Student: The target is a ribbon-helix-helix domain-containing protein from Tardiphaga sp.: MSAVRKRSVTLGATKTSISLEDEFWDAFKSIARVRGLTTSQLVESIAADKQTSNLSSVVRIFILKCALSSEILSRPSSEDSQWL

The starting design is a 64-residue minibinder: PSKMEILKELYKKAKKLPNKFMRDAVILETRALLRIVKNGGELSPAKSAEIDEHIEVTEKIINQ

Predicted complex (target, then binder):
């Protein structure tokens, strides 16, 4: 397991950071890519739904919820097949 | 059962998850929350709700 590292993100005009291991950060980037968002845009979306100062924890739970719905790891093969 | 006992049980079950990302992610967050519960004493309502949400999501992951 990798060490926790600070990841810079922007909320509106404000630069801030979230503390995540590489594995969490990679998953978060994958979710952002699937949704067509930058990582900062995705964080802003999550923060808008939550009234919390514990942003890293909110992001980690969000990642777990996305993993539960199979959004995170790869596009489902059936979606690719639908385009063929 | 207490939040600590529930989190400990979830931690044990999470080690057996087949998906590497799910296993690593659940273990990391559960361990972090266990540390807070063991050392924090009194939990704020917001922290208590955060732990309950993690438990709910993790139980769904494990019981799939």
């Amino acid at each position: 397991m990798s060490a926790v590292r600070k990841r810079s993100v922007t909320l509106g005009a404000t630069k801030t950071s979230i503390s995540l291991e590489d594995e969490f950060w990679d998953a978060f980037k994958s979710i952002a890519r699937v949704r067509g968002l930058t990582t900062s845009q995705l964080v802003e979306s999550i923060a808008a739904d939550k009234q919390t100062s514990n942003l890293s924890s909110v992001v980690r739970i969000f990642i777990l919820k996305c993993a539960l719905s199979s959004e995170i790891l790869s596009r489902p093969s059936s979606e690719d097949s639908q385009w063929l | 059962p207490s939040k600590m006992e529930i989190l400990k049980e979830l931690y044990k079950k999470a080690k057996k998850l087949p998906n590497k990302f799910m296993r690593d992610a659940v273990i990391l967050e559960t361990r972090a929350l266990l540390r807070i519960v063991k050392n924090g004493g009194e939990l704020s309502p917001a922290k208590s709700a955060e732990i309950d949400e993690h438990i709910e999501v993790t139980e769904k992951i494990i019981n799939q």

Tutor: Every structure and binding outcome here comes from computation rather than experiment.

Student: Is binding preserved, improved, or reduced following F21Y and M22Y in the binder's second helix?

Tutor: Reduced, in the prediction. Originally, Phe21 rests against the target's Glu23, Phe24, Ala27, Ile63 and Leu73, and Met22 against its Ala67. With two tyrosines, the binder cannot be placed reliably, so the starting sequence remains the working design.

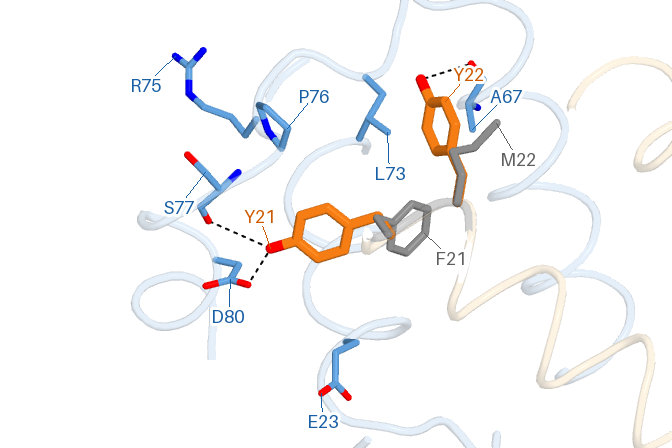
F21Y and M22Y, with old side chains gray, new ones orange, and target residues including Glu23, Ala67 and Leu73 blue. Each close-up shows one of several predicted models, with close polar atoms joined by dashes; the text follows the consensus of the predictions, so the two can differ.

Student: Does F21Y alone make it bind better?

Tutor: No, it is predicted to bind worse. One added hydroxyl is enough to leave the binding arrangement uncertain. Burying that group may be costly, but there are no trustworthy new contacts to confirm this.

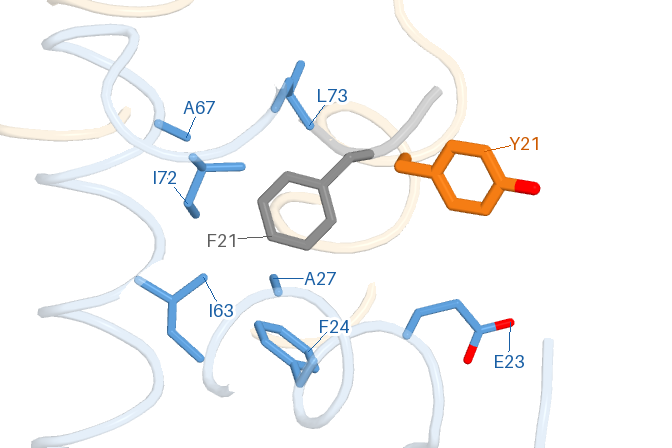
F21Y laid onto the earlier design's pose, with target Phe24, Ala27 and Ile63.

Student: Is complex formation favoured or disfavoured by N19E?

Tutor: Neither; predicted formation is about the same. Neither asparagine nor glutamate at this binder loop position keeps hold of the target, and the mutation is not retained.

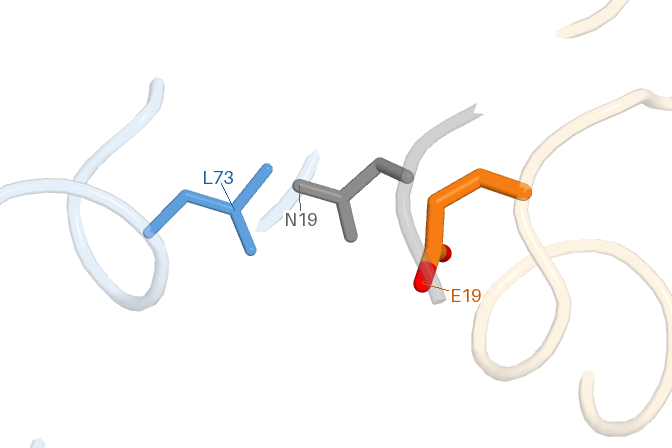
N19E with target Leu73.

Student: What happens to binding following A25S, E50R and E53Q?

Tutor: It is predicted to fall. In the working design, Ala25 meets target Phe24. On the third helix, Glu50 hydrogen-bonds to target Ser57, and Glu53 forms salt bridges with target Lys50 and Lys65. The variant has no dependable docking position. Losing acids near those lysines may hurt, but the three effects cannot be separated.

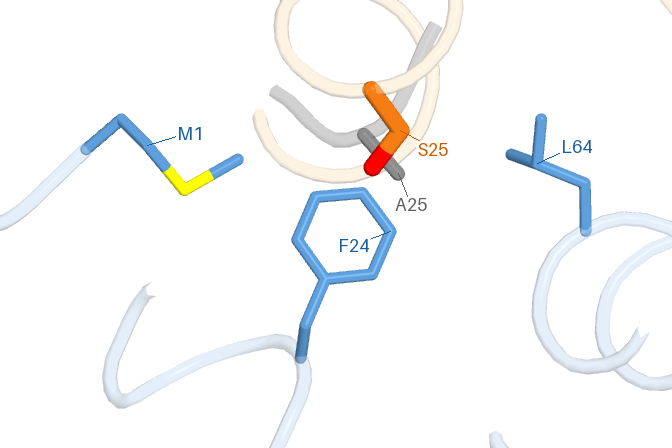
A25S with target Met1, Phe24 and Leu64.

Student: Does M22K make the binder bind better?

Tutor: Yes, predicted binding goes up greatly, and this becomes the working design. Met22 sat against target Ala67, whereas Lys22 only grazes Ala67 and Ser70. The gains appear elsewhere: binder Ile27, Leu28 and Glu29 pick up target Met1, Glu23 and Leu64, respectively. Perhaps lysine, being comfortable in water, lets the second helix settle differently.

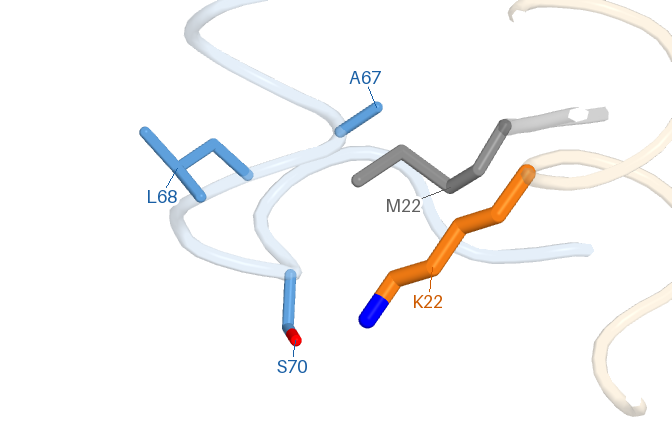
M22K with target Ala67, Leu68 and Ser70.

Student: Is the complex favoured or disfavoured by A25L, L28I and A32R, all on that helix?

Tutor: Favoured, in the model, and all three join the working design. Leu25 keeps alanine's contact with target Phe24 and also reaches Glu23. Ile28 retains the target's Met1, Glu21, Glu23 and Phe24. Arg32 lies against target Arg60, which alanine hardly reached, despite their like charges.

Elsewhere, binder Glu29 gains packing against Arg60, while binder Asp24 and His54 lose theirs with target Met1 and Ser57. The larger leucine may fill space better, but no mutation earns individual credit.

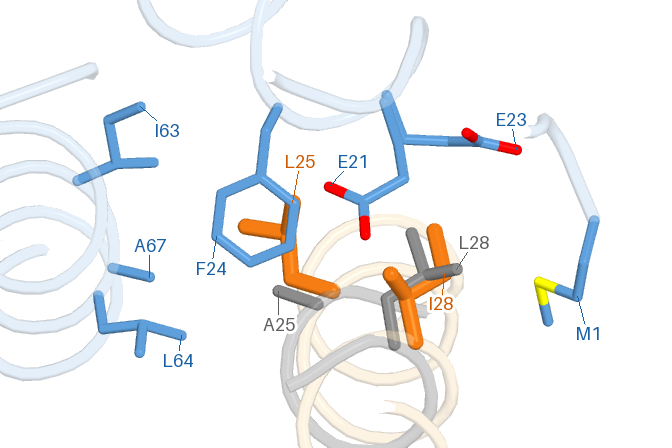
L28I and A25L with target Met1, Glu21, Glu23 and Phe24.

Student: Is binding preserved, improved, or reduced following N19S?

Tutor: Preserved, by the prediction. The binder's Asn19 now just brushes target Leu73, and serine makes no lasting contact, so little is lost. The working design stays.

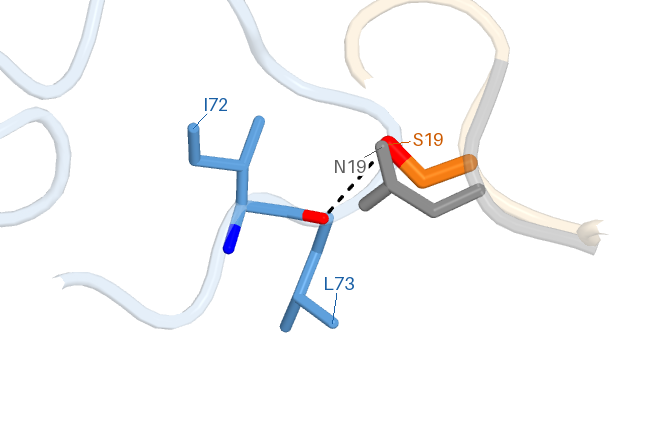
N19S with target Ile72 and Leu73.

Student: Does V57T, in the third helix, strengthen binding?

Tutor: No, computed binding stays about the same. Threonine has valine's branched shape and touches the same target residues, Ile61, Leu64 and Lys65, which may explain the tolerance. Binder Leu25 also reaches target Ile63, without evident benefit. Valine remains.

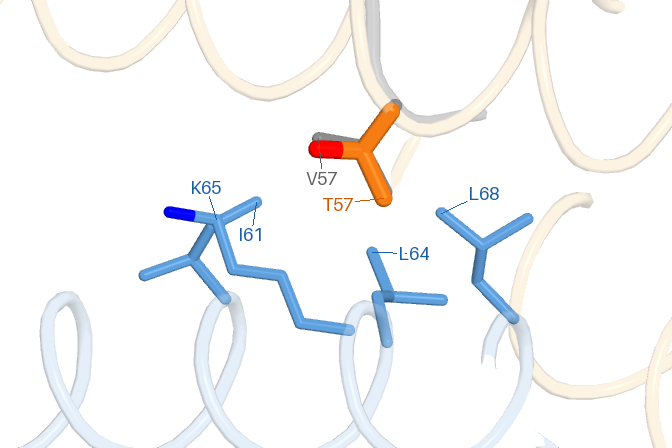
V57T with target Ile61, Leu64, Lys65 and Leu68.

Student: Does N19G favour or disfavour the complex?

Tutor: Neither, as modelled. Removing the side chain gives up only the faint touch on target Leu73, again suggesting that it contributes little. The working design keeps Asn19.

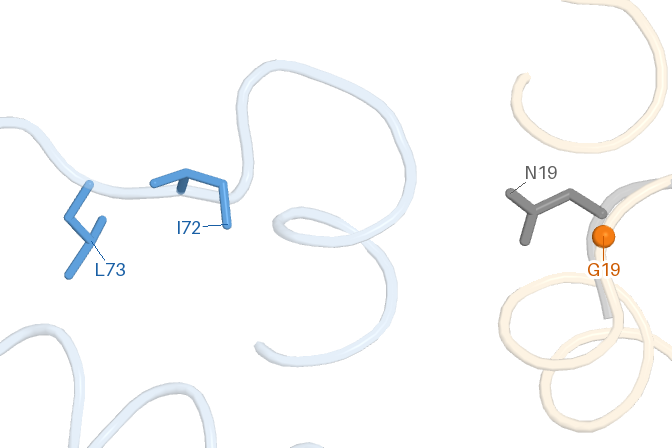
N19G with target Ile72 and Leu73.

Student: How does binding fare following N19F, E50N and V57D?

Tutor: It is sharply reduced in the prediction. Phe19 finds no stable partner, and Asn50 trades the hydrogen bond to target Ser57 for contact with target Ile61. Asp57 forms a salt bridge with target Lys65 but loses valine's packing against Ile61, Leu64 and Lys65. The binder's Glu53 shifts its packing from target Ile61 to Lys65, while its Lys60 and Gln64 lose contacts with target Leu68.

A charge on this largely hydrophobic patch plausibly costs more than the salt bridge repays, though V57D is not isolated.

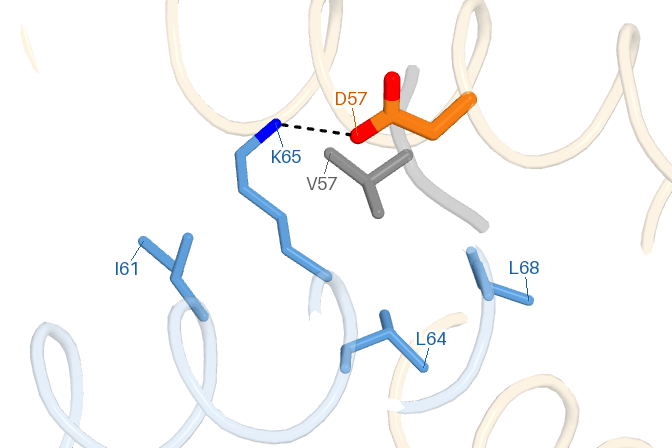
V57D with target Ile61, Leu64, Lys65 and Leu68.

Student: Do I28Q and E29R make it bind better?

Tutor: No, it is expected to bind far worse, and no convincing bound arrangement emerges. Ile28 covered the target's surface around Met1 and Phe24, while Glu29 touched target Leu64 and formed a salt bridge with Arg60. Glutamine is more polar than isoleucine, and arginine would face a like charge, so either could be responsible.

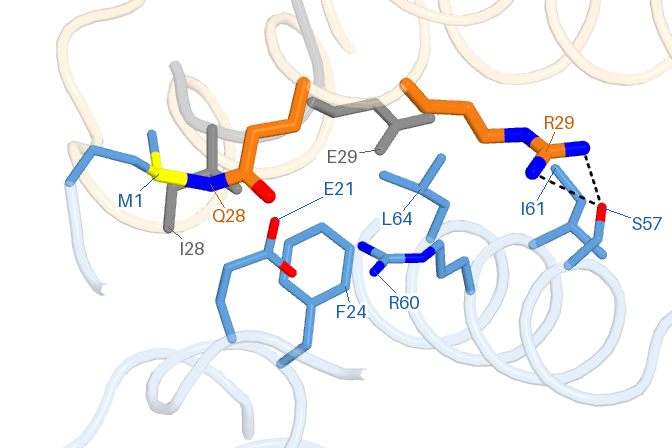
I28Q and E29R with target Met1, Phe24, Arg60 and Leu64.

Student: Is complex formation favoured or disfavoured by L17I and F21E?

Tutor: Favoured, according to the prediction, and both enter the working design. Binder loop position 17 has no persistent target contact before or after. Phe21 was by now resting on target Ala27 and Ile72; the glutamate lies against Ile72 and Leu73. Binder Leu25 gains packing with target Ile63, and Glu53 with target Lys65. The benefit may come from this wider adjustment, but each mutation's share is unknown.

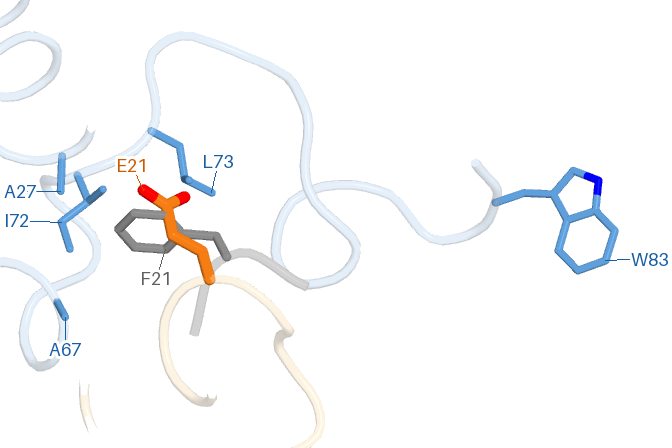
F21E with target Ala27, Ile72 and Leu73.

Student: Is binding preserved, improved, or reduced following Y11D, E42K and H54F?

Tutor: Preserved, in the model, and none is carried forward. Binder positions 11, in the first helix, and 42, in a loop, stay out of steady contact. On the third helix, His54 only skimmed target Ile61 and Leu64, whereas Phe54 sits against Leu64. Binder Glu29 loses its packing with target Arg60, possibly cancelling that gain.

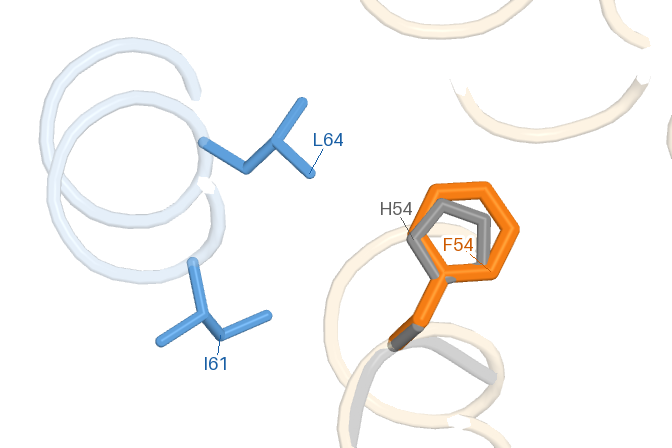
H54F with target Ile61 and Leu64.

Student: Do Y11D and H54F improve binding without E42K?

Tutor: No, predicted binding again stays about the same, as does the working design. The same exchange of contacts occurs. Binder Glu21 also meets target Ser74, and Lys22 hydrogen-bonds to the backbone of target Ala67, so extra contacts need not mean a better design.

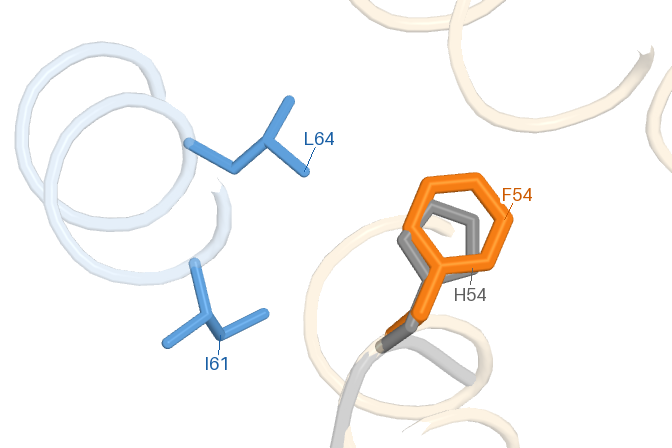
H54F beside target Ile61 and Leu64.

Student: Does N19S favour or disfavour the complex in the present working design?

Tutor: Neither; the prediction is essentially unchanged. Neither side chain engages the target consistently. Binder Ile27 loses contact with target Met1 at no apparent cost, and Asn19 stays.

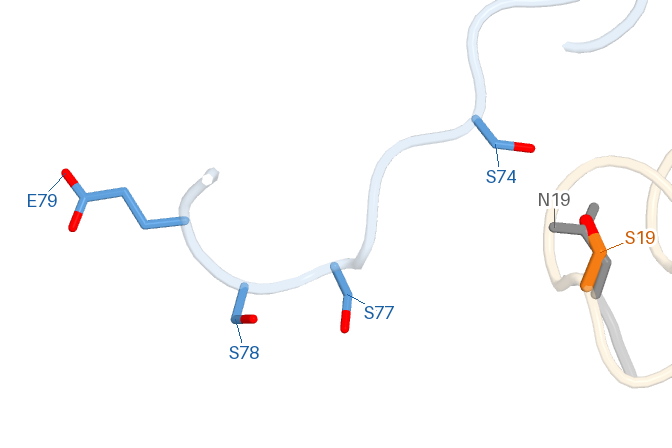
N19S with target Ser74, Ser77, Ser78 and Glu79.

Student: Is binding preserved, improved, or reduced following D24E, E29F and K60R?

Tutor: Greatly reduced, as computed. The binder's Asp24 scarcely reached target Met1 and Glu23, but the longer Glu24 presses its negative charge against Glu23. Phe29 keeps contact with target Phe24, Arg60 and Leu64 and adds Ile61, yet forfeits the salt bridge to Arg60. At binder position 60, arginine meets target Leu68 just as lysine did.

Elsewhere, binder Ile27 and Ile28 let go of target Met1, and the third helix both gains and loses packing. Poorer charge pairing is a likely cause, though no single mutation can be blamed.

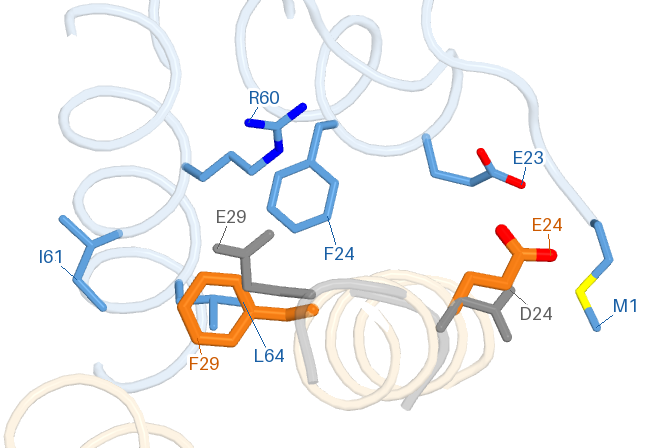
E29F and D24E with target Glu23, Phe24, Arg60 and Leu64.

Student: Which design is best overall?

Tutor: The one carrying L17I, F21E, M22K, A25L, L28I and A32R. It has a confidently modelled interface and is predicted to bind far better than the start: PSKMEILKELYKKAKKIPNKEKRDLVIIETRRLLRIVKNGGELSPAKSAEIDEHIEVTEKIINQ

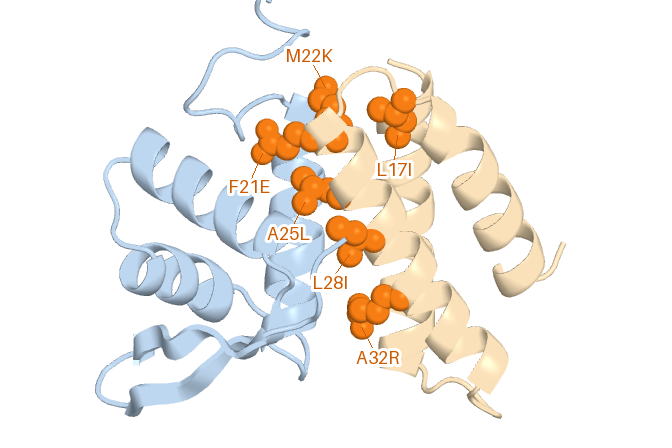
The whole final complex, with the target pale blue, the binder pale orange, and side chains that differ from the start as orange spheres.

Student: What does this target want from a binder?

Tutor: The predictions favour two helices presenting hydrophobic side chains alongside well-placed acids. On the binder's second helix, Leu25 and Ile28 cover the target's Phe24 region. On the third, Val57 meets target Ile61 and Leu64, with similarly shaped threonine tolerated, while binder Lys60, Ile61 and Gln64 gather around target Leu68. Binder glutamates 29, 53 and 50 pair with target Arg60, Lys65 and Ser57, respectively.

Near target Ala67, lysine in place of methionine at binder position 22 is the clearest single gain. Position 21 need not be aromatic, since glutamate is favoured together with L17I, although tyrosine hurts in the starting design. Single mutations at loop position 19 make little difference.

The predictions argue against removing the acids at binder positions 29, 50 and 53, putting serine at 25, glutamine at 28 or aspartate at 57, or extending an acid toward target Glu23. Each of those cautions comes from combined mutations, but together they favour keeping both the hydrophobic packing and the charge pairing intact.